The target is the uncharacterized protein pXO2-61/BXB0075/GBAA_pXO2_0075 from Bacillus anthracis.

Target sequence: MEEIKCLLCRYLKERQEKFISDWKKKVIIRERDPYKEEIIKNGEHLLSAFIMYLKEEISLQEIEITSKKIARERIDAKVNIAEFIHNTNVAKIEIMNILTLLNPDLQQYQALVKKINQFFDHLIYYTVHSYYEQKA

Starting nanobody (VHH), numbered sequentially along the chain: EVQLLESGGGEVQPGGSLRLSCAASGFTVSNNDMSWYRQAPGKQREWVSVIWKGGETEYAESVKGRFTISRDNAKNTLYLQMSSLRAEDTAVYYCARGLLFSNRDKRASWGQGTLVTVKP

Folding the sequences together gives this model.
């Protein structure tokens, strides 16, 4: 568990720029979105947060409060929250592809899938929840 | 160079109050998100509170209702007013620019922090 978690962290850390570059090619960012640069910055910060979460250096609580800020930006931009969900799932799918590439055994795979799901489920839930809570 | 200097810690009885200060230099507090973290002996550092540059605040559930984050833009200083202190609040408290995963400052710029001890 610790060995494959360390491999995933190192792989992502060494390739952060490439990861973000590939991610940017697949995301939905409207040209007139006043937060289009913030979407990219949030993606960079959330990748860093994911790496730190794998290393147990941050908690899901910090992701929750960041989700409230992201939700405010989506409301202010007057865009469908579905774009956020799509863009987030692009990153999750790519991380899952990397995990498969690292070829862990079944036990290691299941443990890391659980952590990946915890992070992304938490991020999506609290962003969507906050989006509708603040919009009310 | 970014520098953050925490002060105001000390020993206090359960239920007591303290106000922590964080003097900032090398950047403007009001133009940045600012946060407090704490680290108890033998435990991982944990997030306590954030004030966004627009003025909105957020708190860890464990301190909500007891702690208040604020800033004085003229003094370029961040504050943490702590009340109803409990033994579990004993820790070294650190301020930071932004949240840790968005902060590009080196760990050395955190300084020594300020120790808060809540006596049993």
């Amino acid at each position: 568990m610790e060995e494959i978690k360390c491999l995933l962290c190192r792989y992502l850390k060494e390739r952060q720029e490439k990861f973000i570059s590939d991610w940017k090619k697949k995301v939905i960012i409207r040209e007139r979105d006043p937060y289009k640069e913030e979407i990219i910055k949030n993606g960079e910060h959330l990748l860093s947060a994911f790496i730190m979460y794998l290393k147990e250096e941050i908690s899901l609580q910090e992701i929750e409060i960041t989700s409230k800020k992201i939700a405010r930006e989506r409301i202010d931009a007057k865009v469908n929250i579905a774009e956020f969900i799509h863009n987030t799932n692009v990153a999750k799918i790519e991380i899952m592809n990397i995990l498969t590439l690292l070829n862990p055994d079944l036990q290691q795979y299941q443990a890391l899938v659980k952590k990946i799901n915890q992070f992304f489920d938490h991020l999506i839930y609290y962003t969507v929840h906050s989006y509708y809570e603040q919009k009310a | 160079e970014v520098q953050l200097l925490e002060s105001g810690g000390g020993e206090v009885q359960p239920g007591g109050s303290l106000r922590l200060s964080c003097a900032a230099s090398g950047f403007t507090v009001s133009n940045n998100d600012m946060s407090w973290y704490r680290q108890a002996p033998g435990k991982q550092r944990e997030w306590v509170s954030v004030i966004w540059k627009g003025g909105e605040t957020e708190y860890a559930e464990s301190v909500k209702g007891r702690f208040t984050i604020s800033r004085d833009n003229a003094k370029n200083t961040l504050y943490l007013q702590m009340s109803s202190l409990r033994a579990e609040d004993t820790a070294v408290y650190y301020c930071a620019r932004g949240l840790l995963f968005s902060n590009r400052d080196k760990r050395a710029s955190w300084g020594q922090g300020t120790l808060v001890t809540v006596k049993p």

All structures and binding effects here are computed predictions that experiments would have to confirm.

## Mutant 1: positions 56 and 100

In the binder, glutamate 56 in CDR2 has no steady partner, and leucine 100 in CDR3 only grazes the target's Met52. Changing glutamate 56 to isoleucine and leucine 100 to lysine gives a better predicted binder, which becomes the running best.

Ile56 rests against the target's Arg72. Lys100 lies against the target's Met52 and Ile58 and hydrogen-bonds to its Glu57 backbone, a role that suits a long carbon chain with a polar tip. Binder Asp33 loses its salt bridge to target Lys69. Either substitution, or both, could account for the gain.

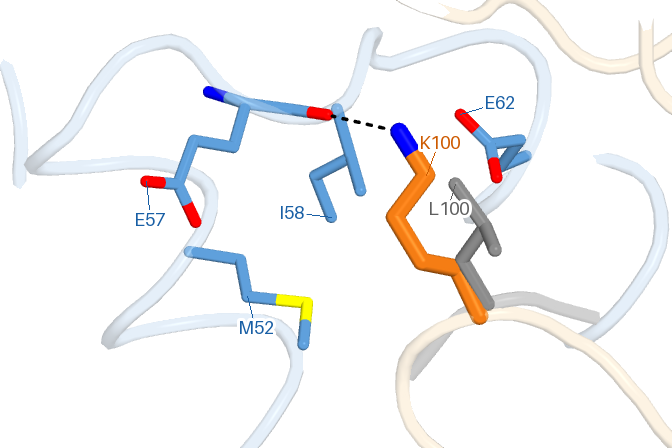
Leucine 100 to lysine beside target Met52, Glu57, Ile58 and Glu62, with the old side chain gray, the new one orange and target residues blue. Each close-up shows one of several predicted models, with close polar atoms joined by dashes; the text follows the consensus of the predictions, so the two can differ.

## Mutant 2: position 100

The binder's Lys100 touches target Met52, Glu57 and Ile58. With lysine 100 changed to proline, the binder is predicted to hold the target far less tightly than the running best.

No reliable pose emerges. Proline cannot donate lysine's hydrogen bond and restricts the backbone, either of which might unsettle CDR3.

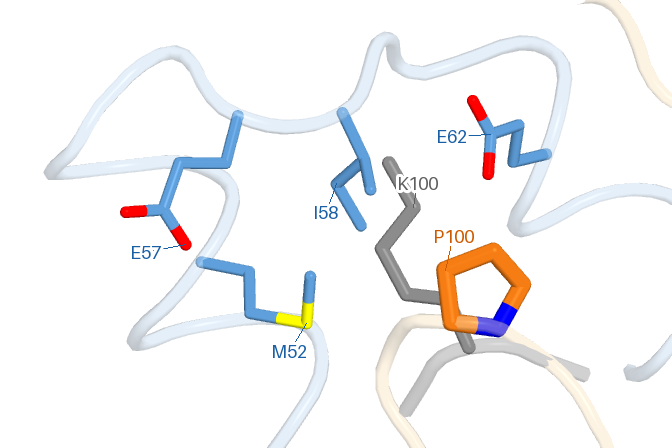
Lysine 100 to proline, with target Met52, Glu57, Ile58 and Glu62.

## Mutant 3: positions 99 and 101

This mutant changes leucine 99 to aspartate and phenylalanine 101 to tyrosine, both in CDR3. Leu99 touches target Ile65, while Phe101 nestles among target His45, Ser48, Ala49, Met52, Ile58 and Ile63. The binder is now expected to bind far less readily.

Its placement is uncertain. Burying a charge or a hydroxyl against largely nonpolar surface is plausibly costly, but the two effects cannot be separated.

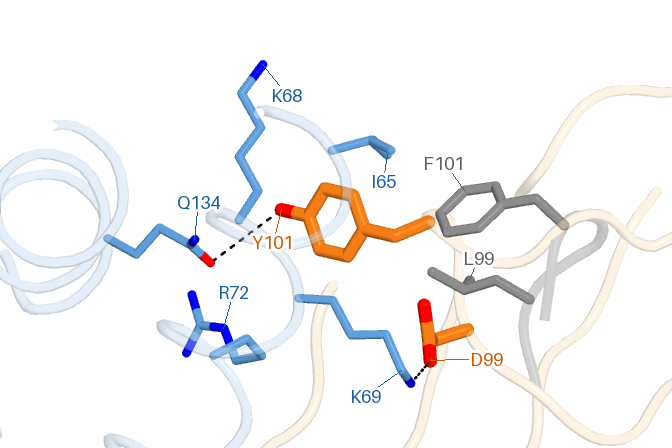
Leucine 99 to aspartate and phenylalanine 101 to tyrosine, with the old binder overlaid on the new pose, beside target Ile65, Lys68, Lys69, Arg72 and Gln134.

## Mutant 4: position 53

Lys53, in the binder's CDR2, just brushes target Glu38. Changing lysine 53 to arginine makes essentially no difference to predicted binding, so lysine stays.

Arg53 forms a salt bridge with Glu38. Such a pair may gain little because both charges give up favorable interactions with water to form it.

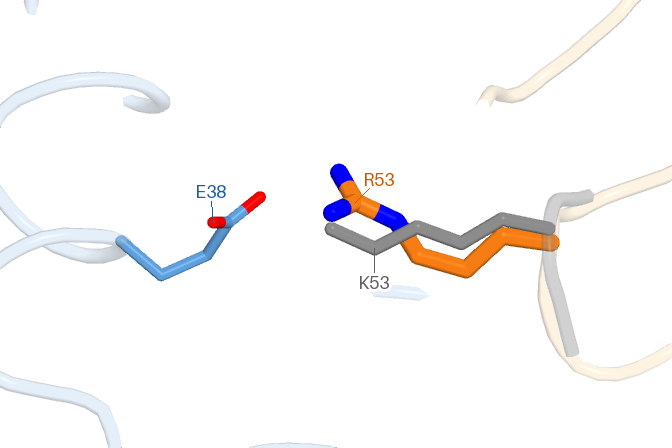
Lysine 53 to arginine, with target Glu38.

## Mutant 5: position 56

The binder's Ile56 leans on target Arg72. With isoleucine 56 changed back to glutamate, the modelled binder appears to bind less tightly.

Glu56 still lies against Arg72 but forms no salt bridge. Elsewhere, binder Gln44 gains contact with target Glu57, and binder Arg104 pairs with target Glu44. However, binder Tyr37 loses its hydrogen bond to target Glu62, and binder Trp52 leaves target Ile65. This reversal isolates a benefit of Ile56, perhaps because a nonpolar side chain sits better along arginine's carbon chain and steadies its neighbors.

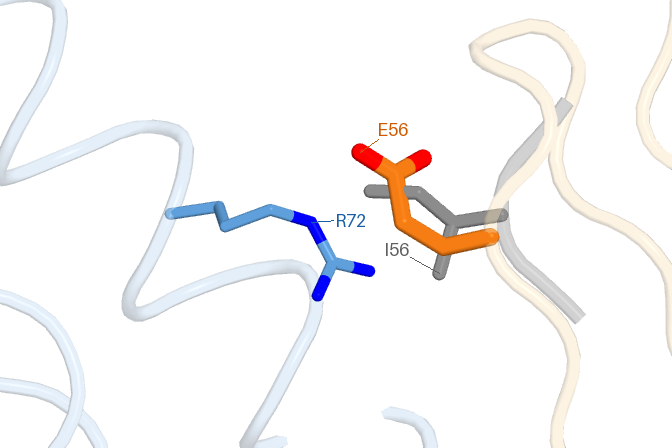
Isoleucine 56 to glutamate, with target Arg72.

## Mutant 6: positions 56, 58 and 100

The substitutions are isoleucine 56 to serine, glutamate 58 to aspartate and lysine 100 to glutamate. Ile56 touches target Arg72, Glu58 touches target Ile65 and forms a salt bridge with Lys68, and Lys100 meets target Met52, Glu57 and Ile58. The binder is now predicted to bind far less readily.

There is no trustworthy pose to inspect. Shorter side chains in CDR2 may not reach their partners, and Glu100 may be repelled near the target's acidic Glu57.

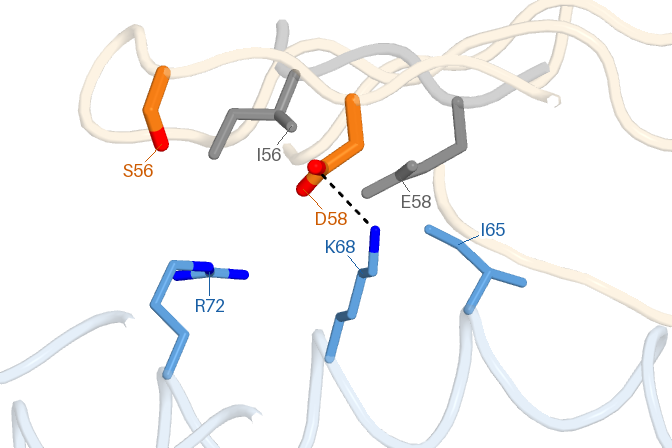
Isoleucine 56 to serine and glutamate 58 to aspartate, with target Ile65, Lys68 and Arg72.

## Mutant 7: positions 52 and 99

The binder's Trp52 covers target Ile65 and Lys69, and its Leu99 also meets Ile65. Changing tryptophan 52 to threonine and leucine 99 to tyrosine gives a far worse predicted binder.

The pose shifts, and Thr52 keeps only Lys69. Tyr99 reaches target His45, Ile65 and Lys69 and hydrogen-bonds to Thr66. Binder Asp33 pairs with Lys69 again but approaches the like-charged target Glu38. In the framework, Tyr37 loses its bond to target Glu62, and Trp47 loses Glu62 and Ile65. The new contacts probably cannot repay this disruption.

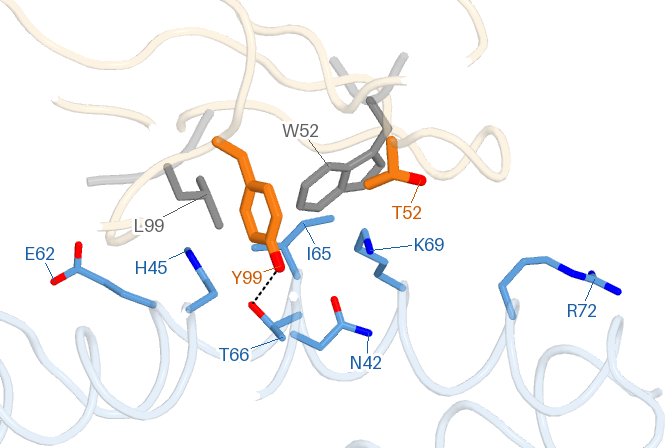
Tryptophan 52 to threonine and leucine 99 to tyrosine, with target residues including His45, Ile65, Thr66 and Lys69.

## Mutant 8: positions 52, 101 and 102

Binder Trp52 sits on target Ile65 and Lys69, Phe101 fills the patch around target Ala49, and Ser102 touches target His45. With tryptophan 52 to glutamine, phenylalanine 101 to leucine and serine 102 to alanine, the binder is computed to bind far less tightly.

It finds no convincing position. Removing both aromatic side chains likely costs much buried surface, though no single substitution can be blamed.

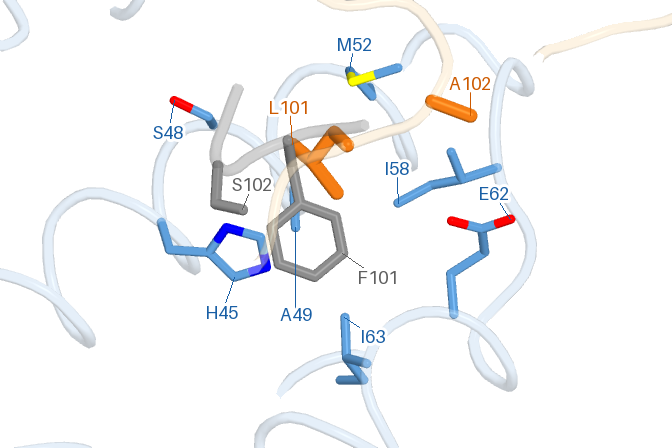
Phenylalanine 101 to leucine and serine 102 to alanine, with target residues including His45, Ala49, Met52 and Ile58.

## Mutant 9: positions 53, 58 and 101

This mutant changes lysine 53 to tyrosine, glutamate 58 to alanine and phenylalanine 101 to tyrosine. On the target, the old residues respectively graze Glu38, engage Ile65 and Lys68, and occupy the Ala49 patch. The binder is now expected to bind far less readily.

The pose is again unreliable. Alanine cannot keep the Lys68 salt bridge, and Tyr101 has now appeared in two poor mutants, though never alone.

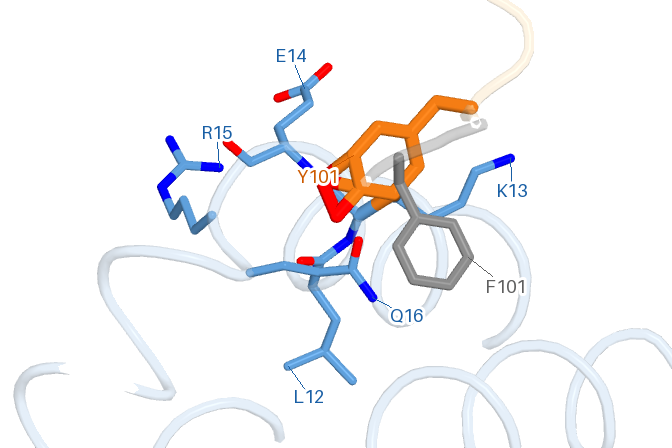
Phenylalanine 101 to tyrosine, with the old binder overlaid on the new pose, beside target Leu12, Lys13, Glu14, Arg15 and Gln16.

## Mutant 10: position 102

The binder's Ser102 rests on target His45. Changing serine 102 to threonine gives a slightly better predicted binder, and Thr102 joins Ile56 and Lys100 in the running best.

Thr102 touches the same histidine, so the contacts do not explain the small gain. Its extra methyl group may improve the fit or stiffen the loop.

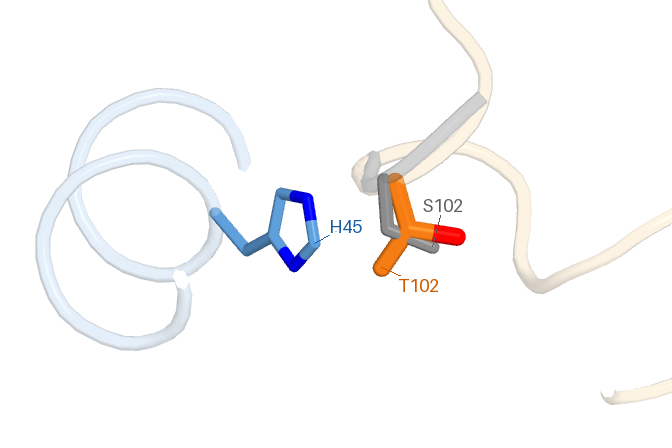
Serine 102 to threonine, with target His45.

## Mutant 11: position 101

In the running best, Phe101 contacts target His45, Ser48, Ala49 and Ile58. With phenylalanine 101 changed to methionine, the binder is predicted to bind far less tightly.

No dependable pose is found, and this time the loss traces to one position. Methionine is also hydrophobic, which suggests that the patch needs the flat, rigid shape of the ring.

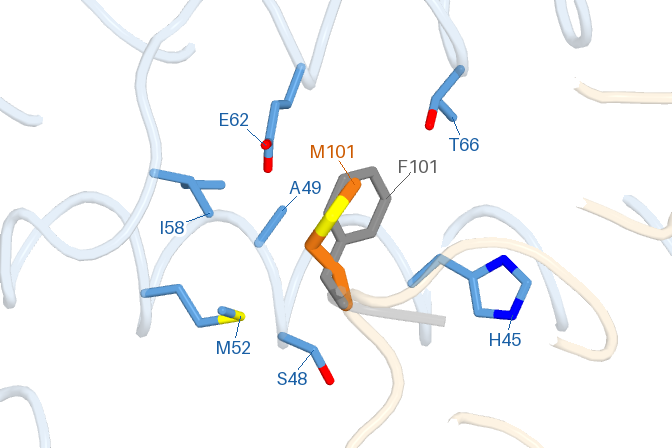
Phenylalanine 101 to methionine, with target residues including His45, Ser48, Ala49 and Ile58.

## Mutant 12: position 100

Lysine 100 to proline returns, now alongside Thr102, replacing the side chain that meets target Met52, Ile58 and the Glu57 backbone. The binder is expected to bind less readily.

Pro100 retains only Met52. Binder Phe101 gains target Thr66, and the Thr102 backbone hydrogen-bonds to target His45. However, binder Arg104 nears the like-charged target Lys41, and binder Glu61 loses its backbone hydrogen bond to target Gln61. Both proline mutants suggest that this position benefits from reach, hydrogen bonding or backbone freedom.

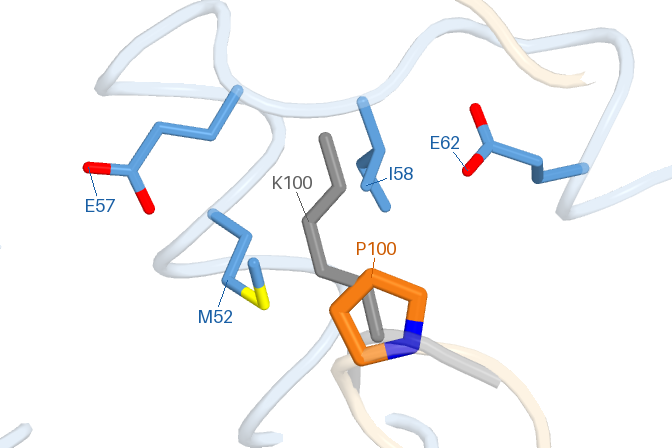
Lysine 100 to proline, with target Met52, Glu57, Ile58 and Glu62.

## Mutant 13: positions 56, 101 and 102

Binder Ile56, Phe101 and Thr102 touch the target's Arg72, Ala49 patch and His45, respectively. Changing isoleucine 56 to aspartate, phenylalanine 101 to alanine and threonine 102 to leucine gives a worse predicted binder.

Asp56 forms a salt bridge with Arg72. Ala101 touches target Thr66 and bonds through its backbone to Glu62, while Leu102 spreads over target His45, Thr66 and Lys69. Binder Asp33 pairs with Lys69, but binder Trp47 loses Glu62. These new contacts may partly offset the missing ring, although the individual effects are unresolved.

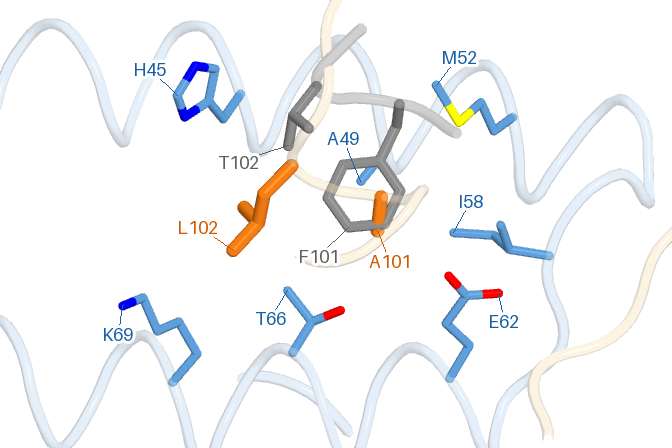
Phenylalanine 101 to alanine and threonine 102 to leucine, with target residues including His45, Glu62, Thr66 and Lys69.

## Mutant 14: positions 52, 56 and 102

Binder Trp52 lies on target Ile65 and Lys69, Ile56 on target Arg72, and Thr102 on target His45. With tryptophan 52 to glutamine, isoleucine 56 to tyrosine and threonine 102 to leucine, the modelled binder appears to bind far less tightly.

The binder moves. Gln52 meets target Arg72 and Lys69, bonding to the latter's backbone. Tyr56 touches Arg72 and hydrogen-bonds to target Gln134, and Leu102 turns to target Glu62. Framework Tyr37 and Trp47 both lose Glu62, and Trp47 also loses target Gln61. As in mutant 7, replacing Trp52 accompanies lost framework contacts, hinting that it helps set the binder's orientation.

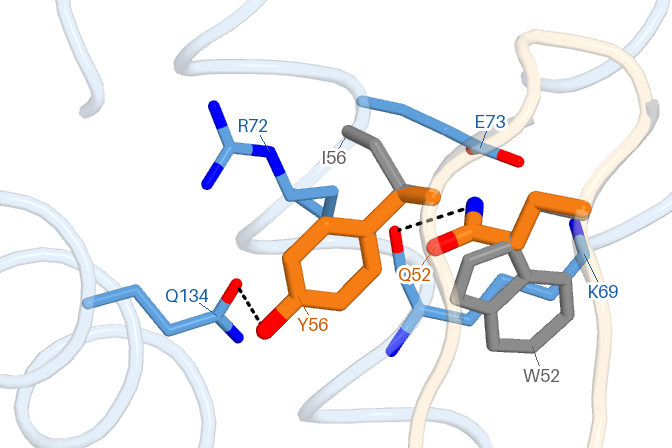
Tryptophan 52 to glutamine and isoleucine 56 to tyrosine, with the old binder overlaid on the new pose, beside target Lys69, Arg72, Glu73 and Gln134.

## Mutant 15: positions 33 and 102

The substitutions are aspartate 33 to glutamine, in CDR1, and threonine 102 to glutamine. Asp33 only skims target Lys69, and Thr102 touches target His45. The binder is now predicted to bind far less readily.

No credible pose results, and the modest old contacts do not explain so large a loss. Asp33's charge may matter at a distance, or glutamine may fit poorly beside His45.

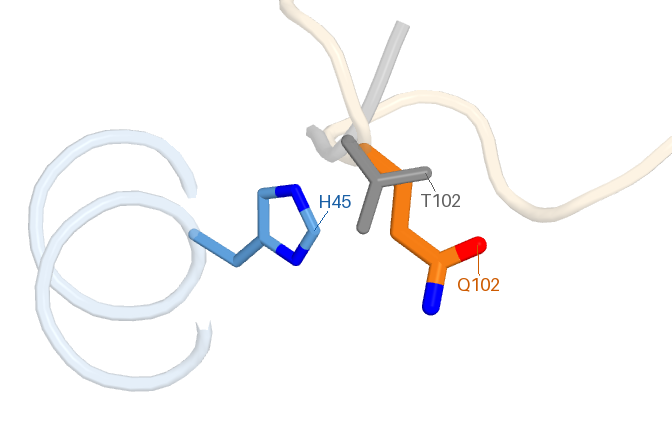
Threonine 102 to glutamine, with target His45.

## Mutant 16: positions 54, 107 and 108

The binder's Gly54 in CDR2, and Arg107 and Ala108 in CDR3, make no lasting target contact. Changing glycine 54 to aspartate, arginine 107 to lysine and alanine 108 to aspartate gives a better predicted binder, and all three enter the running best.

Asp54 forms a salt bridge with target Arg72, while Lys107 and Asp108 still have no steady partner. Binder Lys100 loses target Ile58. The salt bridge is a plausible source of the gain, but indirect effects of the CDR3 substitutions cannot be excluded.

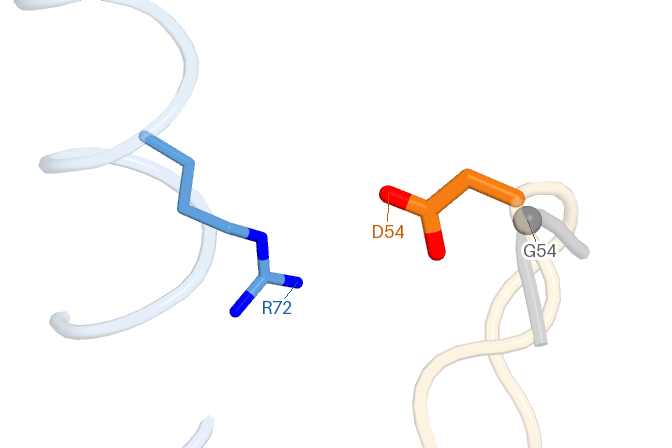
Glycine 54 to aspartate, with target Arg72.

## The overall best design

Mutant 16 is the overall best, carrying Asp54, Ile56, Lys100, Thr102, Lys107 and Asp108. It is predicted to bind far better than the starting design, with moderate confidence in the modelled interface.

Final sequence: EVQLLESGGGEVQPGGSLRLSCAASGFTVSNNDMSWYRQAPGKQREWVSVIWKDGITEYAESVKGRFTISRDNAKNTLYLQMSSLRAEDTAVYYCARGLKFTNRDKKDSWGQGTLVTVKP

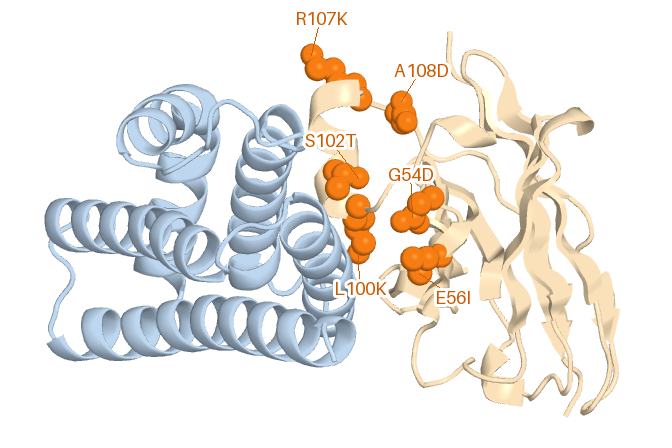
The whole final complex, with the target pale blue, the binder pale orange and side chains that differ from the start as orange spheres.

## What this target wants

In CDR3, the predictions favor phenylalanine at 101, set against the target's His45, Ser48, Ala49, Met52 and Ile58. Around it they favor leucine at 99 on target Ile65, lysine at 100 reaching target Met52 and the Glu57 backbone, and, slightly, threonine over serine at 102 beside target His45.

In CDR2, they favor nonpolar packing flanked by acidic side chains. Trp52 covers target Ile65 and Lys69, and Ile56 lies on target Arg72, while Asp54 and Glu58 pair with target Arg72 and Lys68. The framework also takes part, with Tyr37, Trp47 and Glu61 holding the target helix at Gln61, Glu62 and Ile65.

The clearest things to avoid are methionine at 101, proline at 100 and glutamate at 56, each predicted to weaken binding on its own. Replacing Trp52, Glu58 or Leu99 also looks unfavorable, though that evidence comes only from combined substitutions. Overall, the predictions favor adding polar contacts only where the aromatic packing and framework contacts stay intact.